Researcher: The target is cytidine deaminase from Oscillospiraceae: MTRQEKERLVQAAREARSRCYAPYSHFAVGAAVQGESGNIYTGCNIECASFSATCCAERVAVYHAVMAGEKCLSAVAVAGGAQGDPVRGRTAPCGICRQVLSEFAASDMTVLMAVSEDAYEEVSLGSLLPMSFGPKDLQDTNDM

The starting nanobody, numbered sequentially along its chain, is: EVQLVESGGGLVQAGGSLRLSCVASGITLEDDITAWYRQPPGNERDWVATIAFESTAYADSVKGRFTVSRDNAKNTLYLQMNSLEPEDTATYYCWDMDGGIWGQGTLVTVSS

Predicted structure:
């Protein structure tokens, strides 16, 4: 991705925050994903009183992209902050959303995390996954 | 399975301080949006504070007196409560967005 493409994706994530429904957390997260087509799809956190039905911003963005026919996602941007406030402080994709992203993206997927209204940090999806809950919490049993 | 266990409640005099803890299992708190709520006797649950990664938000009634924080190594959420008032008397709950669950609560009583 070019620098301009990265900046555009992060800005879409920042702007998506304004659409959130966050009466329970009072925290507004926006997300944007880019598909293999180059198209950008946005999402925001949509919270529910039945908390199990709450959707994080990243999942909303992924679902938009999948419904539009995207098969692979190349990048995601996330921006967060107190509702009504500018983006302040880094927001990373949540653990469940990292698993959802990995269904549609390779480990080299670009992950852009807004730190402010003007700055972002970049990592790969793979760098966020290895410390999470693999179904294999295996200990080597080569000896007895 | 996701579990949240609050502790640290008790009786404290007005003007005093108390620190609540919420230990999580089955999730990583650093990767989630988590919050403190409180339920005063005979009333609905009210939002108190939220922490998401490196960002926080507070209800107006507690700004400047309460601080939410997280110890990632212990997977524990904290609420530091200073300058306590009788109106802060409530059962305090931690809440987790992705797990969609509450803890069992810890009672805080502030006496005048």
């Amino acid at each position: 991705m070019t620098r301009q493409e990265k900046e555009r994706l992060v800005q879409a994530a920042r702007e998506a925050r304004s659409r959130c429904y966050a009466p329970y957390s009072h925290f507004a997260v926006g997300a944007a994903v880019q598909g293999e087509s180059g198209n950008i799809y946005t999402g925001c956190n949509i919270e529910c009183a039945s908390f199990s039905a709450t959707c994080c911003a990243e999942r909303v963005a992924v679902y938009h992209a999948v419904m539009a026919g995207e098969k692979c996602l190349s990048a995601v941007a996330v921006a967060g902050g107190a509702q009504g406030d500018p983006v302040r402080g880094r927001t990373a994709p949540c653990g469940i959303c990292r698993q959802v992203l990995s269904e549609f993206a390779a480990s080299d997927m670009t992950v852009l995390m807004a730190v402010s209204e003007d700055a972002y940090e970049e990592v790969s999806l793979g760098s966020l996954l290895p410390m999470s809950f693999g179904p294999k919490d295996l200990q080597d049993t080569n000896d007895m | 399975e996701v579990q949240l266990v609050e502790s640290g409640g008790g009786l404290v005099q007005a003007g005093g301080s108390l620190r609540l803890s919420c230990v999580a299992s089955g999730i990583t708190l650093e990767d989630d949006i988590t919050a403190w709520y409180r339920q005063p006797p005979g009333n609905e649950r009210d939002w108190v504070a939220t922490i998401a990664f490196e960002s926080t938000a507070y209800a107006d009634s507690v700004k400047g007196r309460f601080t939410v924080s997280r110890d990632n190594a212990k997977n524990t959420l904290y609420l530091q409560m200073n300058s306590l008032e009788p109106e802060d008397t409530a059962t305090y709950y931690c809440w987790d967005m992705d797990g969609g669950i509450w803890g069992q609560g810890t009672l805080v009583t502030v006496s005048s």

Modeller: All structures and effects on binding here are a prediction model's estimates, presumably reasonable but not measured.

Researcher: What does T28L do in the nanobody's CDR1?

Modeller: The mutant scores level with the starting sequence, which remains the working design. Neither threonine nor leucine makes lasting contact with the target, so the extra hydrophobic surface apparently goes unused. Elsewhere, binder Ser55 gains a hydrogen bond to the target's Gly89 backbone.

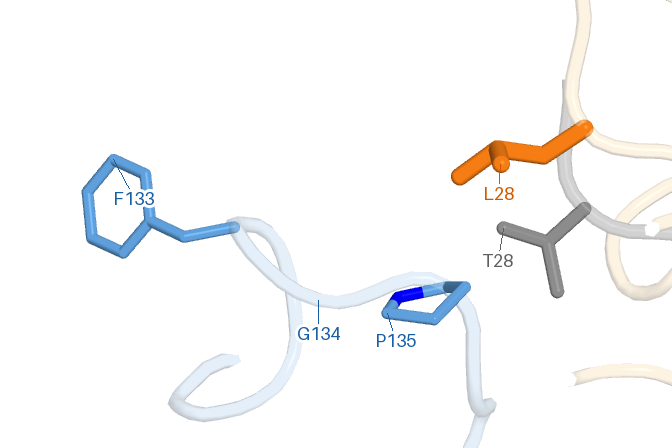
T28L near target Phe133, Gly134 and Pro135, with the old side chain gray, the new one orange and the target's residues blue. Only one of the repeated predictions is pictured each time, with dashes for its possible hydrogen bonds; the text counts only contacts that most of the models share.

Researcher: And I27L in CDR1 with S55T in CDR2?

Modeller: Computed binding goes down, and no reliable pose emerges. Binder Ile27 has no stable target contact, whereas Ser55 rests against target Phe27 and hydrogen-bonds to the Arg88 backbone. Threonine's extra methyl might crowd that spot, but either substitution could be responsible.

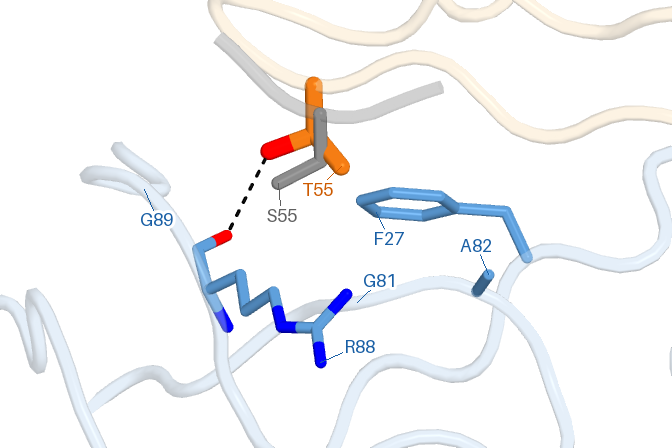
S55T beside target Phe27, Arg88 and Gly89.

Researcher: What about F53G in CDR2 plus M97K in CDR3?

Modeller: The score is essentially unchanged, so neither is kept. Binder Phe53 lies against target Arg90 and Ala92, while glycine only grazes Arg90. Lysine keeps methionine's contact with target Thr54 but loses Glu47. The aromatic ring may contribute little, unless the two substitutions offset each other.

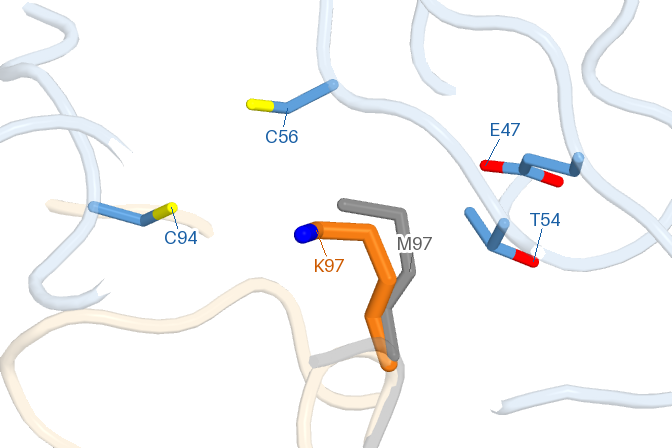
M97K among target Glu47, Thr54, Cys56 and Cys94.

Researcher: Suppose CDR2 takes S55R and A57P together.

Modeller: That scores below the working design, with no trustworthy placement. Both original residues are small, Ser55 meeting target Phe27 and Ala57 meeting target Ala82. Arginine adds bulk and proline constrains the backbone, and either could disturb the fit.

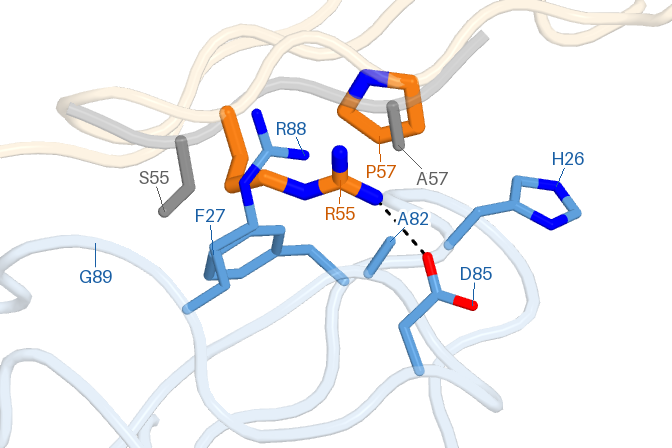
S55R and A57P near target Phe27, Ala82 and Arg88.

Researcher: How does I33W in CDR1 fare?

Modeller: Computed binding holds steady, and Ile33 stays. Isoleucine only brushes target Ser25, Phe27 and Val29, while tryptophan presses against all three and Asn45. However, binder Asp31 loses its salt bridge to target Arg98, and binder Asp98 loses contact with Cys94. The gains and losses may cancel.

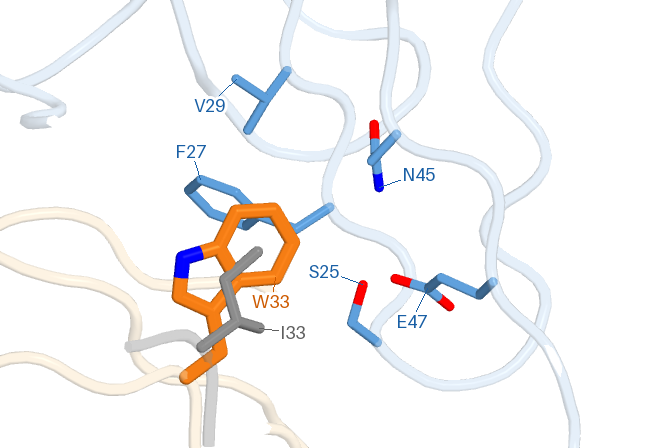
I33W beside target Ser25, Phe27, Val29 and Asn45.

Researcher: What happens with T50P in CDR2 and G100Y in CDR3?

Modeller: The mutant scores lower and cannot be placed with confidence. Binder Thr50 sits against target Ser25 and hydrogen-bonds to its backbone, and proline has no hydroxyl to offer. Tyrosine also adds a large ring where Gly100 just skims target Phe51 and Ser52. Their effects can't be separated.

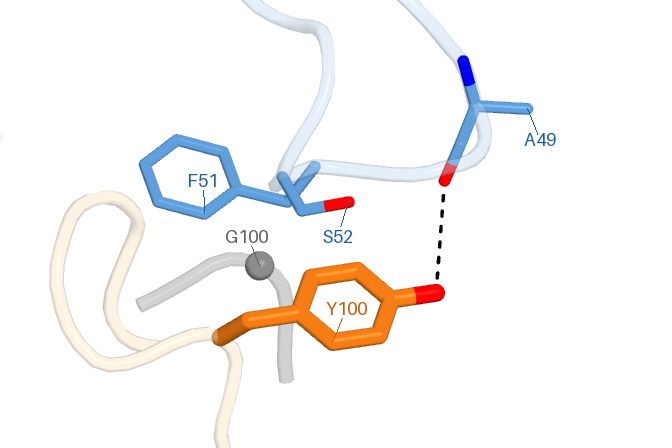
G100Y near target Ala49, Phe51 and Ser52.

Researcher: And S55Y alone?

Modeller: Computed binding falls, again without a dependable pose. This time position 55 is responsible. Serine fits between target Phe27 and the Arg88 backbone, where tyrosine is probably too large.

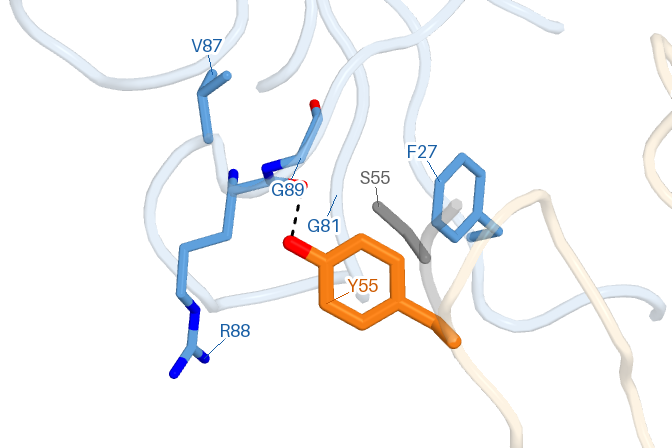
S55Y beside target Phe27, Gly81, Arg88 and Gly89.

Researcher: What does T50V do by itself?

Modeller: It scores below the working design, and its position on the target is uncertain. Valine has nearly threonine's shape, with a methyl replacing the hydroxyl. That suggests the hydrogen bond to the target's Ser25 backbone matters.

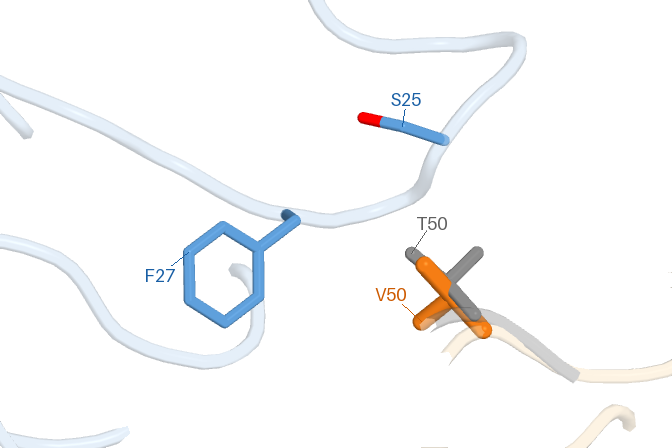
T50V next to target Ser25 and Phe27.

Researcher: How about F53L with A57M, both in CDR2?

Modeller: Computed binding drops, and there is no convincing pose to inspect. Leucine replaces the ring lying on target Arg90 and Ala92, while methionine puts a long chain where alanine meets target Ala82. Crowding there is plausible but unproven.

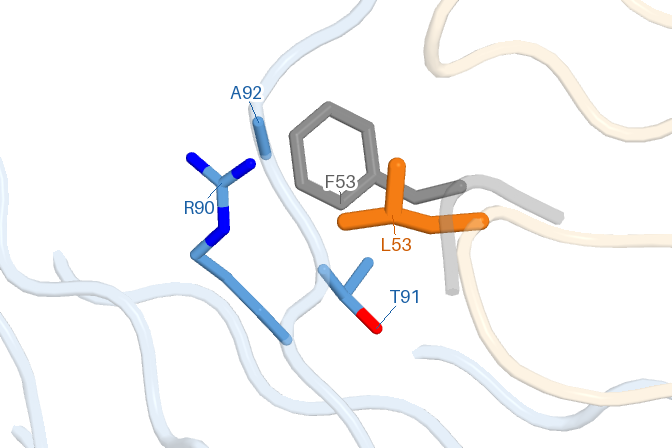
F53L near target Arg90, Thr91 and Ala92.

Researcher: What about F53D?

Modeller: It scores far above the starting sequence and becomes the working design. Aspartate keeps phenylalanine's contacts with target Arg90 and Ala92 and adds Thr91. It also forms a salt bridge with Arg90 and a hydrogen bond to the Ala92 backbone. A short carboxylate seems to suit this loop because it can pair with both the charge and the backbone, which the ring cannot.

Binder Glu54 gains a backbone-to-backbone hydrogen bond with Arg90, and framework Trp47 bonds to the target's Ser25 backbone. Binder Ser55 loses its bond to Arg88, and Asp98 its contact with target Ile96.

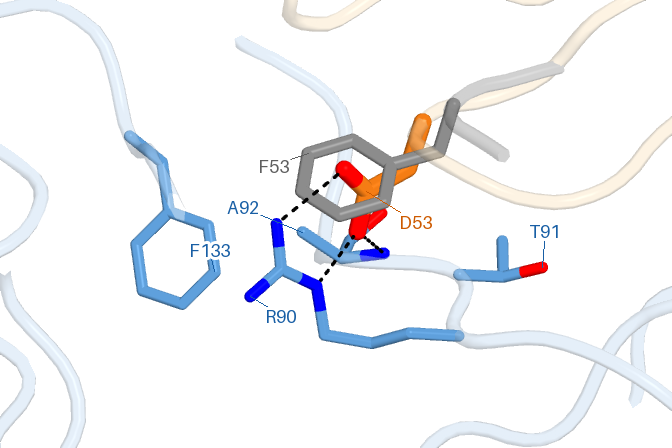
F53D beside target Arg90, Thr91 and Ala92.

Researcher: On that background, what do D31A in CDR1 and G100L in CDR3 do?

Modeller: Computed binding hardly moves, and neither is carried forward. Alanine gives up aspartate's salt bridge to target Arg98 and contact with Gly95, touching Ala92 instead. Leucine settles against target Phe51 and Ser52, and binder Trp95 and Asp98 pick up contacts. Either the salt bridge is dispensable or the new packing compensates.

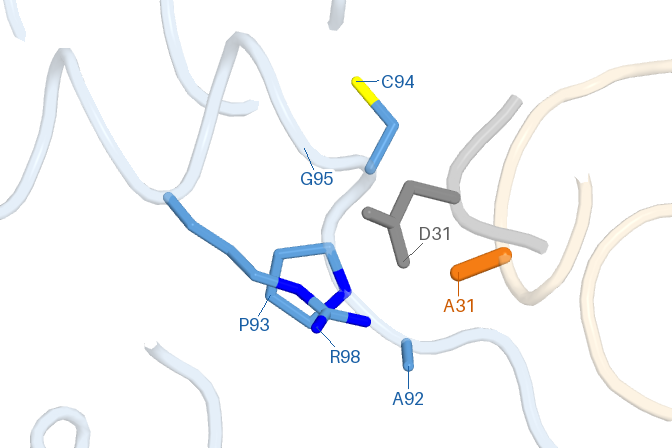
D31A near target Ala92, Gly95 and Arg98.

Researcher: And T50S?

Modeller: The score falls below the working design's. Serine keeps the hydrogen bond to the target's Ser25 backbone but loses threonine's packing against Ser25 and Phe27. Taken with valine's result, this suggests the position needs both hydroxyl and methyl.

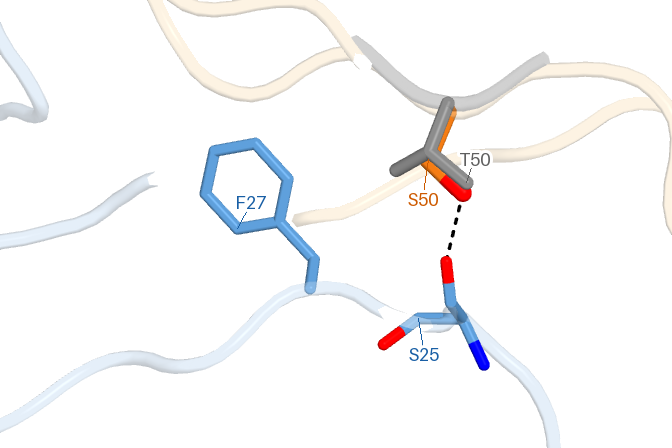
T50S next to target Ser25 and Phe27.

Researcher: What does A57S do?

Modeller: Computed binding goes down sharply, leaving no reliable pose. Alanine's methyl rests on target Ala82, and serine adds only a hydroxyl. Perhaps this small nonpolar contact has neither room nor a partner for it, though no structure confirms that.

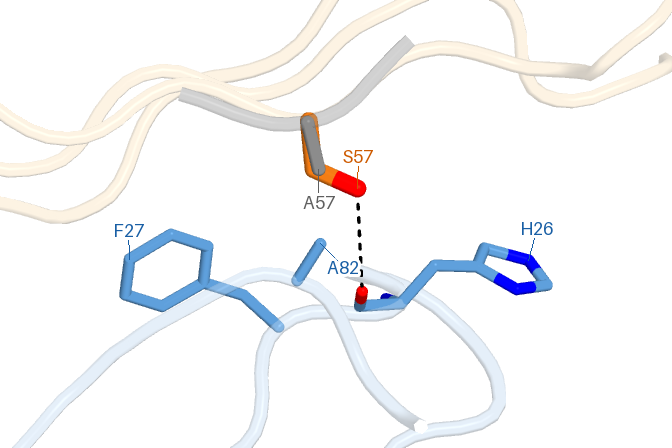
A57S near target His26, Phe27 and Ala82.

Researcher: How does G100K fare?

Modeller: It scores below the working design. Lysine reaches target Phe51 and Ser52, making more contact than glycine, while binder Asp98 trades target Cys94 for Ile96. Leucine reaches the same pair without a net loss, so the charge may be unwelcome, but that mutant also carries D31A. The contacts don't settle it.

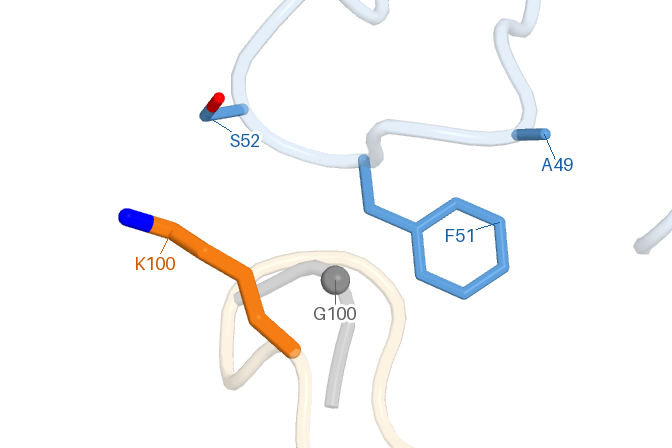
G100K beside target Ala49, Phe51 and Ser52.

Researcher: What about S55A together with M97L?

Modeller: Computed binding goes up, and both join Asp53 in the working design. Before the change, binder Ser55 touches target Phe27 and hydrogen-bonds to Thr91 and the backbones of Gly89 and Arg90. Alanine nestles against Phe27 and Gly89 and bonds to Arg90 through its own backbone, so the hydroxyl appears unnecessary.

Leucine keeps methionine's contacts with target Glu47 and Thr54, and binder Trp95 and Trp102 gain packing on target Phe51. A less flexible side chain might help organize CDR3, but neither substitution can claim the gain alone.

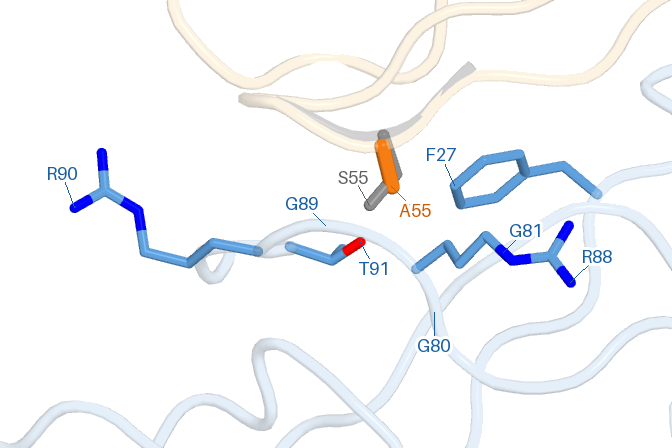
S55A among target Phe27, Gly89, Arg90 and Thr91.

Researcher: And A57G with L97G?

Modeller: That mutant scores far below the working design. Gly57 scarcely reaches target Ala82, and Gly97 loses target Glu47 and Thr54, only brushing Phe51. Binder Thr50 and Trp102 also lose packing on target Ser25 and Phe51, respectively. Two glycines probably leave gaps and loosen the loops, in unknown shares.

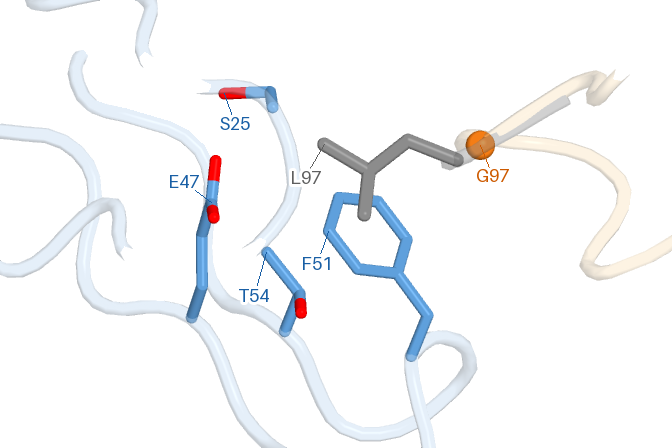
L97G near target Ser25, Glu47, Phe51 and Thr54.

Researcher: What do D98R and G100I do in CDR3?

Modeller: Computed binding declines, so neither is kept. Binder Asp98 lies against target Cys94, whereas arginine makes only glancing contact with Cys56, Cys94 and Ile96. Isoleucine meets target Phe51, but binder Trp102 loses its hold on that ring. The charge reversal, competition for Phe51, or both could explain the drop.

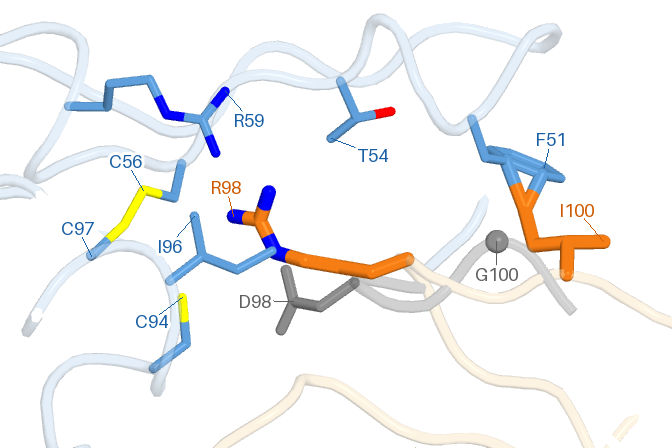
D98R and G100I near target Phe51, Cys56, Cys94 and Ile96.

Researcher: Which design comes out best overall?

Modeller: The one carrying F53D, S55A and M97L. It scores far above the start, with a moderately confident predicted interface.

Its sequence is: EVQLVESGGGLVQAGGSLRLSCVASGITLEDDITAWYRQPPGNERDWVATIADEATAYADSVKGRFTVSRDNAKNTLYLQMNSLEPEDTATYYCWDLDGGIWGQGTLVTVSS

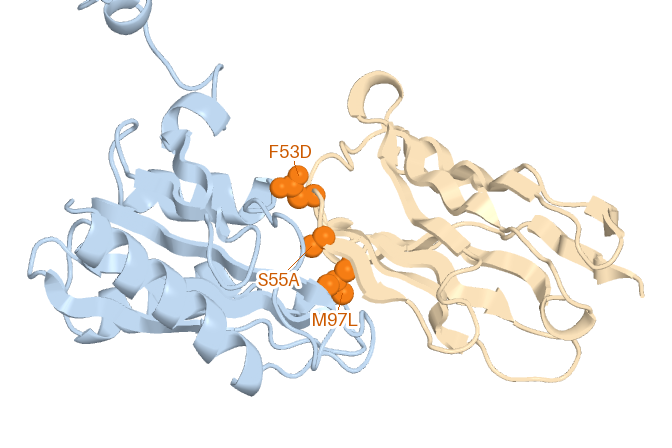
The whole final complex, with the target pale blue, the binder pale orange and side chains that differ from the start as orange spheres.

Researcher: What does this target want from a binder?

Modeller: The predictions most clearly favor a short acidic side chain at binder position 53, pairing with target Arg90 and the Ala92 backbone, with Glu54 also engaging Arg90. Around target Ser25, Phe27 and Ala82, they favor a close fit: threonine at 50, a small residue such as alanine at 55, and alanine at 57.

In CDR3, they favor leucine at 97 against target Glu47 and Thr54, though its benefit appears only alongside Ala55. Binder Trp95 and Trp102 cover target Phe51, and Asp98 meets Cys94. Framework Tyr37 and Trp47 bond to the backbones of target Tyr24 and Ser25. Binder Asp31 pairs with target Arg98, but may be replaceable.

The predictions argue against bulk at 55, lysine at 100, replacing Thr50 or Ala57, and stripping 57 and 97 to glycine together. Extra contact at 33 or 100 brings no computed gain in these mutants, so matching the target's local chemistry seems to count for more than covering more of it.